# Changing a nanobody against a bacterial Tram-like protein

The target, a bacterial Tram-like protein: MNILNEAMKVLKLNLKPFDLTNLTKKKTYLCALNDENLLLIYTGKARFINKDAIFINNLANDFDLKYKYFFTKSPLCSKAKHYLEEKGFHIHAIL

The starting nanobody, numbered sequentially along its chain: DVQLVESGGGLVQPGGSLRLSCAASGFTIGDKLMGWFRQAPGKEREFIGTITRSGGNTWYAVSEKGRFTISRDNSKNTLYLQMNSLRPEDTAVYYCARLRVPGDEEFYKYWGQGTLVTVSS

The two are predicted to dock like this:
């Protein structure tokens, strides 16, 4: 099961993949969305740190959707998690 | 009240250029995702491009082949579409819109009345 399908199943969301190529050259992120929900996924092997959280929030600001979700199976720094929670993300990490 | 008013349309010869304007009121254009689309007679609405609220990224539909440029002037609360090398196939009513997703043809309820561009000899 790919990470996108796994995330949608865990979050119980019906989302459509969205291509990030025009917004970023980074290859360690996936995106899916519907009328109300934005899902951003980190797929990298490195620990997700605060600078990565700032990048994710800036990327999410290009979307005008009601709910924001962040999903990862990678190690997640607590500072980065708190930053995203403060910015309104629903965080789901499976370590 | 939120309002978007397009202007600058008209008759232009093939190969010509035209700059469309979209004046926004009731909200700050720099805080929102904005885009342009068009609709030719008898055809479905076609997405042209998006400009992000940061102004750092624009996304254009492949069909415009680099002939169109989106910009904005936040001090005038106005969005622009510069169209160059115009062709008869560009004849359509052009609309600006407040978008929810970059590059998506799905639009919020806020869009303008449109401005007609006719490209003909």
């Amino acid at each position: 099961m790919n990470i996108l399908n796994e995330a949608m199943k865990v979050l119980k969301l019906n989302l459509k993949p969205f291509d990030l190529t025009n917004l970023t050259k980074k290859k360690t992120y996936l995106c899916a969305l519907n009328d109300e929900n934005l899902l951003l996924i980190y797929t990298g092997k490195a620990r997700f740190i605060n600078k990565d959280a700032i990048f994710i929030n800036n990327l999410a600001n290009d979307f005008d959707l009601k709910y924001k979700y962040f999903f990862t199976k990678s190690p997640l720094c607590s500072k980065a998690k708190h930053y995203l929670e403060e910015k309104g993300f629903h965080i789901h990490a499976i370590l | 009240d939120v309002q978007l008013v397009e202007s600058g349309g008209g008759l232009v010869q093939p190969g010509g250029s035209l700059r469309l304007s979209c004046a926004a009121s009731g909200f700050t254009i720099g805080d929102k995702l904005m885009g342009w689309f068009r609709q030719a007679p008898g055809k479905e609405r076609e997405f042209i491009g998006t400009i992000t609220r940061s102004g750092g990224n624009t996304w254009y539909a492949v069909s415009e082949k680099g002939r169109f440029t989106i910009s904005r002037d936040n001090s005038k609360n106005t969005l622009y579409l510069q169209m160059n090398s115009l062709r008869p196939e560009d004849t359509a009513v052009y609309y600006c819109a407040r978008l929810r997703v970059p590059g998506d043809e799905e639009f919020y309820k806020y869009w303008g009345q449109g401005t007609l561009v006719t490209v003909s000899s």

Every structure and binding effect described here was computed, and none was measured.

## Trial 1: K32->Y and L99->I

Changing the binder's K32->Y in CDR1 and L99->I in CDR3 made the modelled interaction weaker. K32 had no lasting contact with the target, and L99 only grazed target D64. The variant could not be placed reliably on the target, and the sparse original contacts do not explain why. The starting design remained the incumbent.

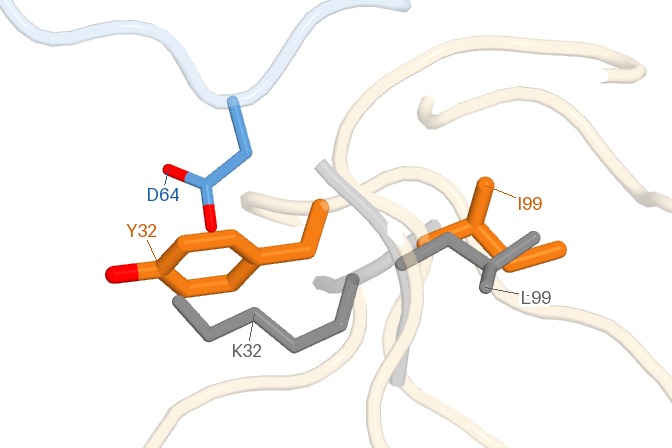
K32->Y and L99->I with target D64, showing old side chains in gray, new ones in orange and the target in blue. Throughout, dashed lines are the polar contacts of just the one model drawn; the text counts only contacts that most of the models share.

## Trial 2: G55->N

G55->N, in CDR2, was predicted to be harmless but no improvement. Asparagine offers an amide that can donate and accept hydrogen bonds, yet like the glycine it found no steady partner on the target. The change was not kept.

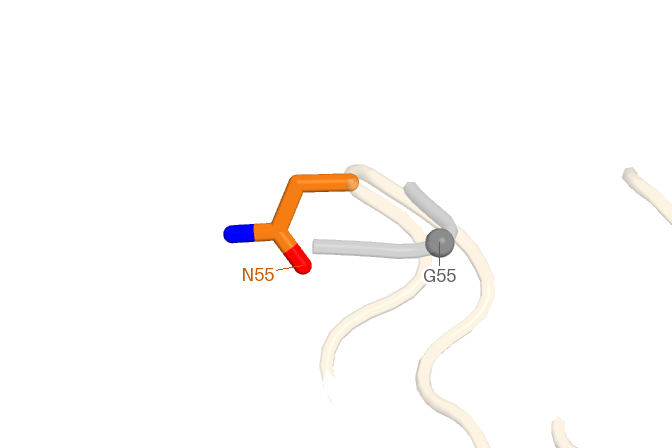
G55->N, with the old binder laid onto the new pose and no target residue near enough to draw.

## Trial 3: V101->L and P102->K

Together, the CDR3 changes V101->L and P102->K were expected to hurt, and were dropped. Binder V101 had nestled among target F18, L33, F63 and L65, all hydrophobic, while P102 lay against target L23, D62 and F63. No dependable binding arrangement emerged for the variant. A larger leucine or a long, charged lysine could each have spoiled that fit.

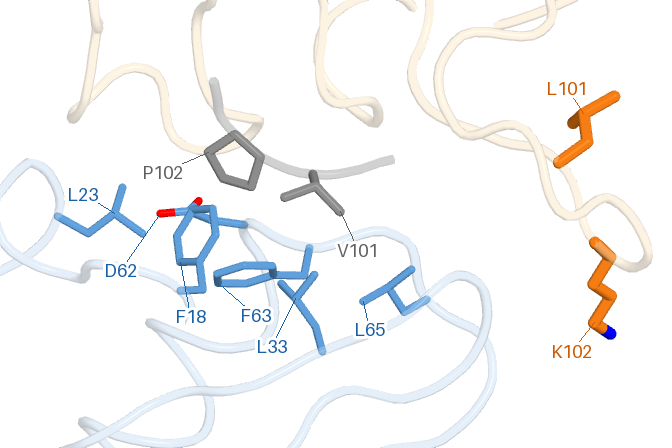
V101->L and P102->K laid onto the earlier pose, with target F18, L23, L33, D62, F63 and L65.

## Trial 4: L99->R

With L99->R in CDR3, the modelled interaction got weaker, so leucine stayed. It had merely brushed target D64, and the variant's position was too uncertain to show any pairing between arginine and that aspartate. L99 may help support its own loop, though the contacts cannot establish this.

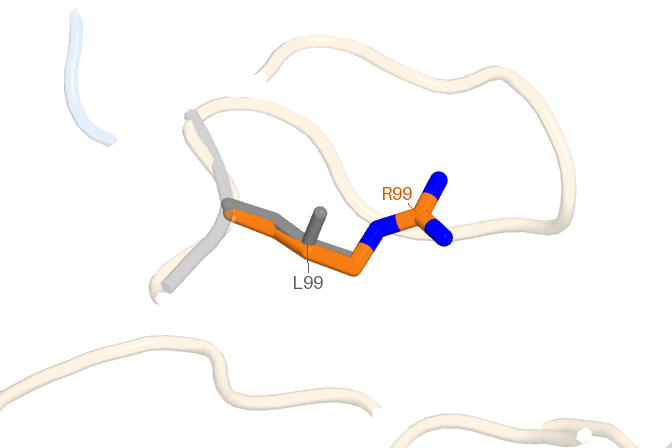
L99->R, with no target residue close enough to be drawn.

## Trial 5: P102->L

The single CDR3 change P102->L was predicted to be harmful and was discarded. The proline had rested on target L23, D62 and F63, whereas the leucine variant had no well-defined placement. Since leucine is also nonpolar, the loss suggests that proline's compact ring, or its restraint on the backbone, mattered here.

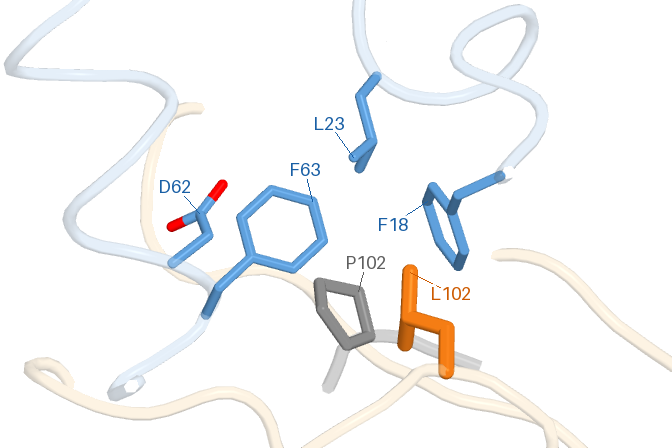
P102->L beside target F18, L23, D62 and F63.

## Trial 6: N57->I and D104->T

Pairing N57->I in CDR2 with D104->T in CDR3 made the modelled interaction stronger, and this variant became the incumbent. Binder N57 had skimmed target L23, and I57 lightly touched both N22 and L23. Position 104 had no persistent target contact before or after. Elsewhere, binder R100 gained a hydrogen bond to the backbone of target D64 and lost its salt bridge with D35.

Isoleucine may be a better neighbor for a leucine, and removing an aspartate may have eased repulsion from an acidic site. The trial cannot separate these possibilities.

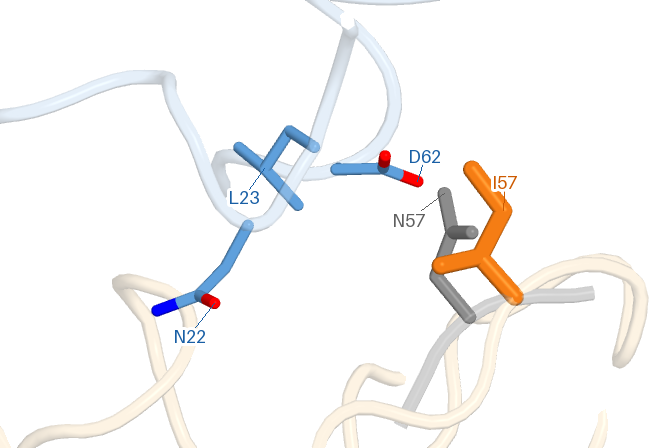
N57->I near target N22, L23 and D62.

## Trial 7: L33->F

Changing the binder's L33->F, in CDR1, was expected to hurt badly, and the incumbent stood. The leucine had made only glancing contact with target D62, and the variant could not be positioned with confidence. A bulky aromatic ring may have crowded this spot while offering the aspartate no conventional hydrogen bond.

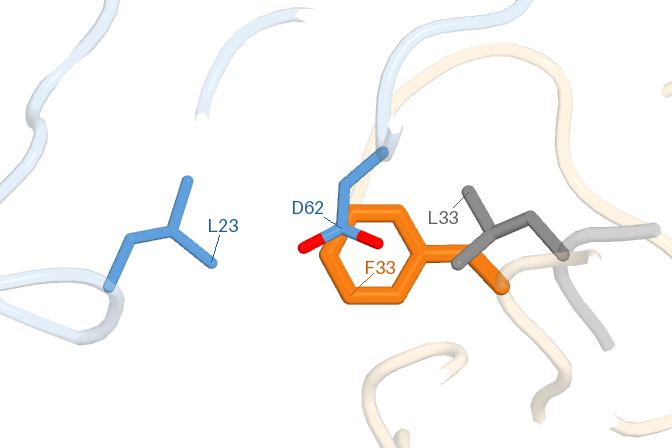
Binder L33->F with target L23 and D62.

## Trial 8: R100->H and P102->F

The modelled interaction became much weaker with R100->H and P102->F, and neither was kept. Binder R100 had hydrogen-bonded to the backbones of target D35 and D64, also leaning on D64 and pairing with it backbone to backbone. P102 had touched target L23, D62 and F63. The new contacts were uncertain, but histidine's shorter reach and phenylalanine's bulk are both plausible causes.

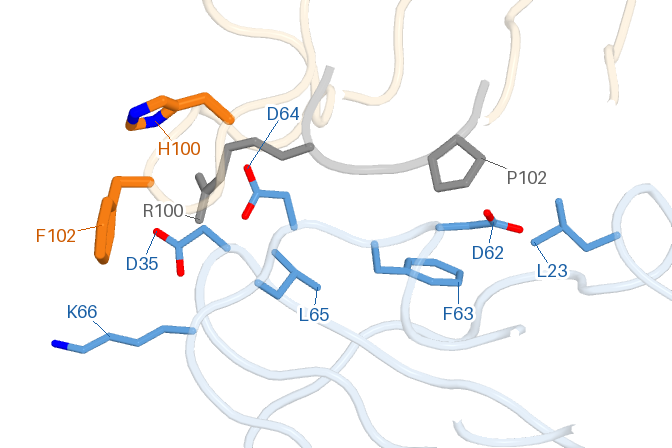
R100->H and P102->F laid onto the earlier pose, with target residues including L23, D35, D62, F63 and D64.

## Trial 9: V101->L

On its own, V101->L was predicted to be very harmful, so valine stayed. It had fitted against target F18, L33, F63 and L65, while the leucine variant found no convincing fit. Leucine adds just one carbon and moves the branch point outward, so this hydrophobic patch appears to be selective about size and shape.

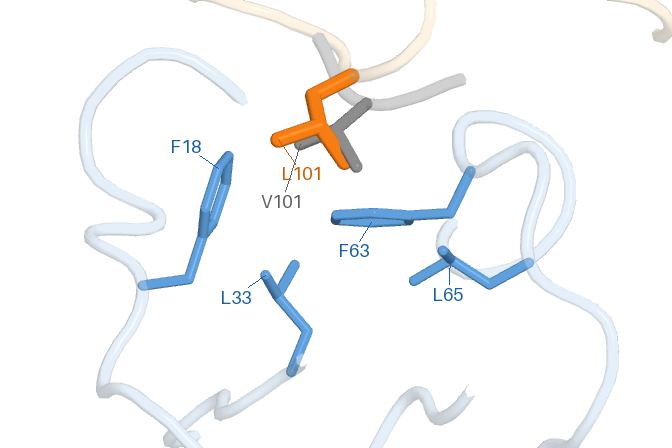
V101->L among target F18, L33, F63 and L65.

## Trial 10: R100->S and F107->P

R100->S and F107->P, both in CDR3, weakened the modelled interaction and were set aside. Binder R100 had bonded to the target backbone at D35 and D64, and F107 had covered target L33, N34 and D35. The variant's contacts were unresolved. Serine lacks arginine's reach, and proline removes an aromatic surface while constraining the loop, so either could have been responsible.

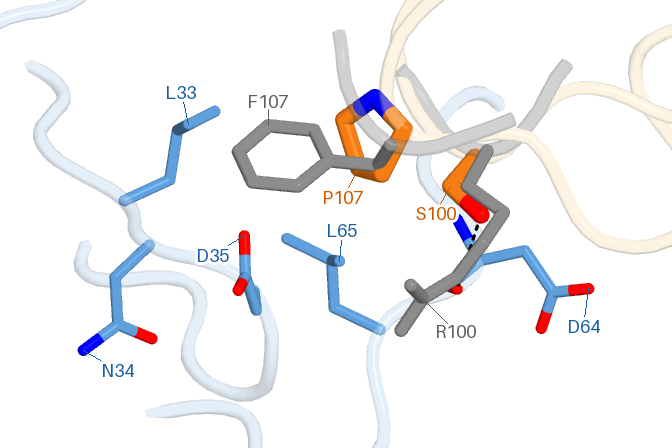
R100->S and F107->P with target L33, N34, D35, D64 and L65.

## Trial 11: V101->T and P102->G

Combining V101->T with P102->G was expected to hurt severely, leaving the incumbent in place. The original pair had sat against the target patch around F63, and no reliable complex was predicted without them. Threonine resembles valine in shape but would bring a hydroxyl among nonpolar side chains, while glycine would loosen a backbone that proline held stiff. Either or both may have mattered.

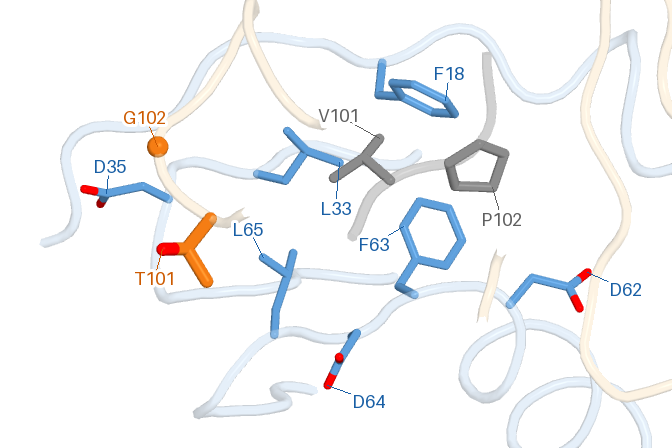
V101->T and P102->G laid onto the earlier pose, with target residues including F18, L33, D62, F63 and L65.

## Trial 12: R53->Y and R100->S

R53->Y in CDR2, together with R100->S, was predicted to be harmful and was not carried forward. Binder R53 had lain against target N61 and hydrogen-bonded to its backbone, much as R100 did at target D64. Losing either arginine's backbone bonds could explain the result, although the variant's placement was too doubtful to tell.

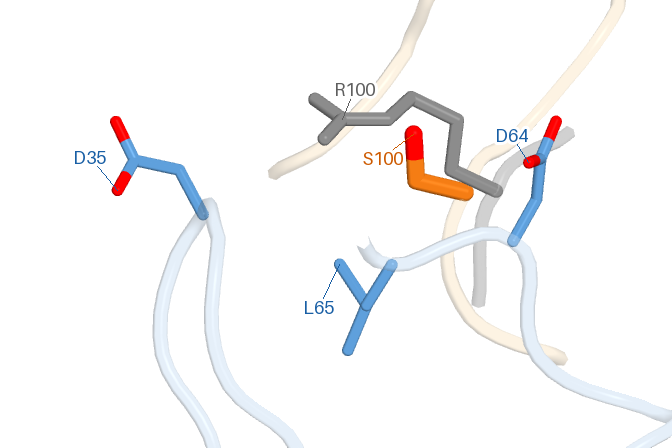
R100->S near target D35, D64 and L65.

## Trial 13: Y108->H

Y108->H in CDR3 left the modelled interaction essentially unchanged. Neither ring held a steady contact with the target, which probably explains why the swap was tolerated. The incumbent kept its tyrosine.

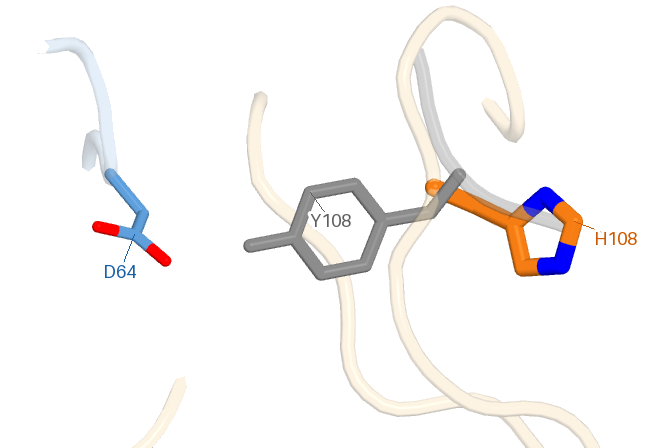
Y108->H with target D64.

## Trial 14: R100->E

Reversing a charge with R100->E made the modelled interaction far weaker, and arginine was retained. It had reached the backbones of target D35 and D64, whereas the glutamate variant had no trustworthy pose. A carboxylate cannot replace arginine as a hydrogen-bond donor, and both aspartates would probably repel it.

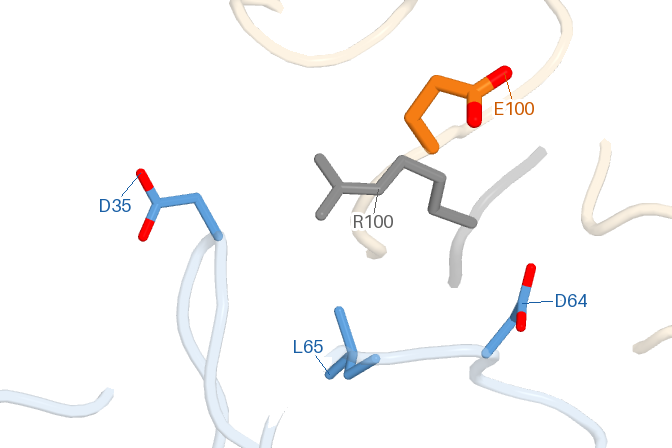
R100->E beside target D35, D64 and L65.

## Trial 15: P102->E and Y108->R

P102->E and Y108->R were predicted to be strongly harmful as a pair, and were rejected. Binder P102 had met target L23, D62 and F63, while Y108 had no stable partner. Where the variant would sit was unclear. Trading the proline for a negative charge near target D62 is a plausible cause, but the new arginine may have contributed.

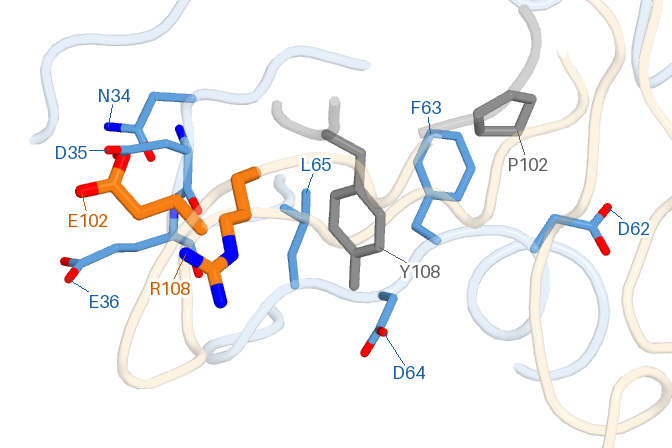
P102->E and Y108->R laid onto the earlier pose, with target residues including D35, E36, D62, F63 and D64.

## Trial 16: K32->N and V101->M

With K32->N and V101->M, the modelled interaction weakened sharply, so the incumbent stayed. Binder K32 had just reached target D64, and V101 had occupied the patch formed by target F18, L33, F63 and L65. The new contacts could not be assigned. A poor fit for the longer methionine would agree with trial 9, although this trial did not isolate it.

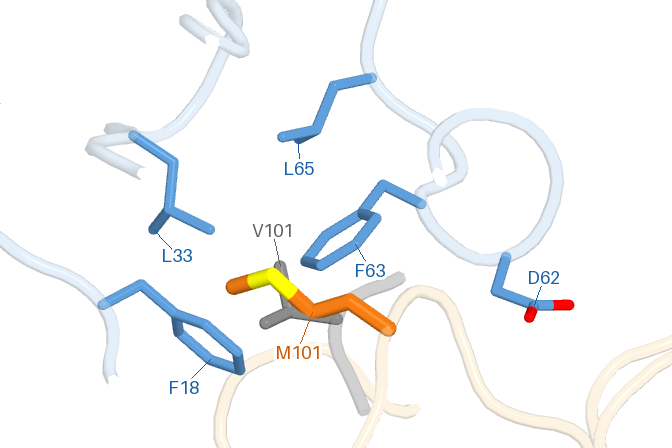
V101->M with target F18, L33, D62, F63 and L65.

## Trial 17: L33->N

Changing the binder's L33->N in CDR1 was expected to help greatly, and the variant became the incumbent. Where leucine had only grazed target D62, asparagine hydrogen-bonded to that residue's backbone. The gain came despite lost packing between binder R53 and target N61, and between binder P102 and target L23 and F63. Set beside the phenylalanine in trial 7, this suggests that the spot suits a small polar side chain able to satisfy the target backbone.

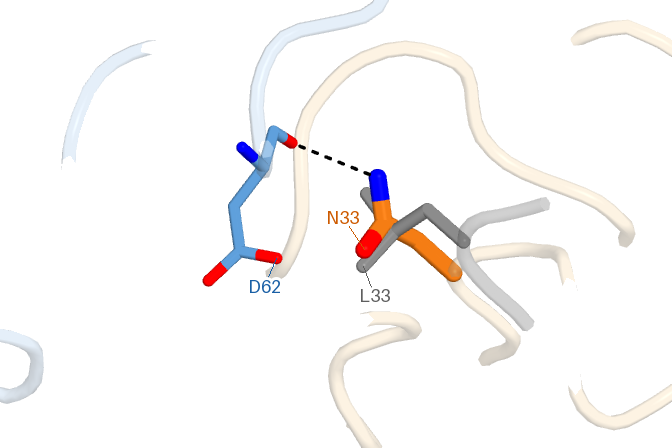
Binder L33->N beside target D62.

## Trial 18: R53->Q and G55->N

R53->Q and G55->N, both in CDR2, made the modelled interaction stronger and were kept. Binder Q53 preserved the hydrogen bond to the backbone of target N61 and added packing against D62. N55, unlike the glycine, bonded to the backbone of target N58, rested against D62 and hydrogen-bonded to it through both side chain and backbone.

Nearby, binder T52 gained a hydrogen bond to target D62, while S54 lost its side-chain bond to D62 and settled against target N61. Binder P102 regained contact with target F63. G55->N had made no difference in trial 2, so its new contacts may depend on Q53 or on the changes kept in between. Neither change can take sole credit.

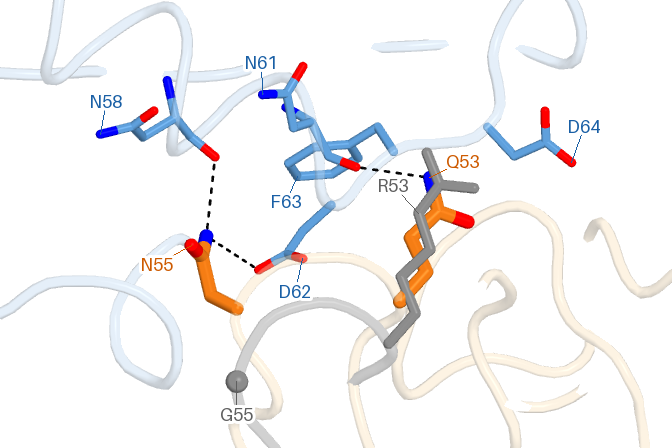
R53->Q and G55->N with target N58, N61, D62, F63 and D64.

## The final design

The best design came from trial 18 and carried L33->N, R53->Q, G55->N, N57->I and D104->T. Its modelled interaction was far stronger than that of the starting nanobody, and its interface was predicted with confidence.

Its sequence: DVQLVESGGGLVQPGGSLRLSCAASGFTIGDKNMGWFRQAPGKEREFIGTITQSNGITWYAVSEKGRFTISRDNSKNTLYLQMNSLRPEDTAVYYCARLRVPGTEEFYKYWGQGTLVTVSS

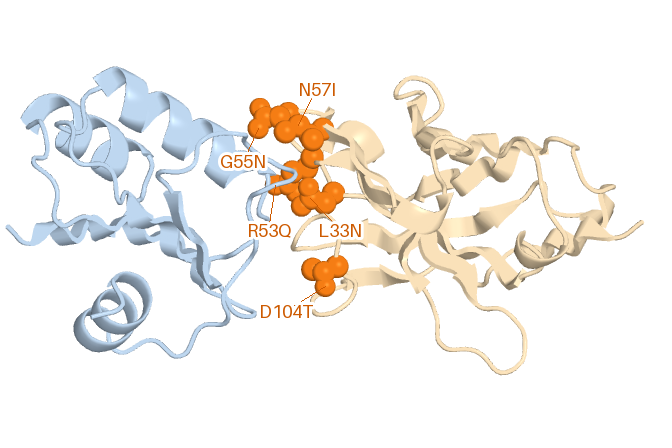
The whole final complex, with the target in pale blue, the binder in pale orange and side chains that differ from the start as orange spheres.

## What this target wants from a binder

In CDR3, the predictions favor a closely fitted nonpolar core. Binder V101 sat among target F18, L33, F63 and L65, with P102 against F63, and even leucine was expected to hurt at either position. Beside them, position 100 appears to need a long, positive hydrogen-bond donor such as arginine, facing target D35 and D64. Binder F107 covered target L33, N34 and D35, and E106 formed a salt bridge with target K16, though neither was tested alone.

In CDR1 and CDR2, the predictions favor neutral polar side chains around target D62 and the backbone at N58 and N61. Binder N33 has the clearest support, with T52, Q53, S54 and N55 completing the hydrogen-bond network. Binder I57 and W59 supplied nonpolar surface against target L23.

The predictions argue against aromatic bulk at binder position 33, arginine at 99, negative charge at 100, a larger side chain at 101 and loss of the proline at 102. Overall, they favor keeping R100, V101 and P102 intact while building hydrogen bonds around target D62.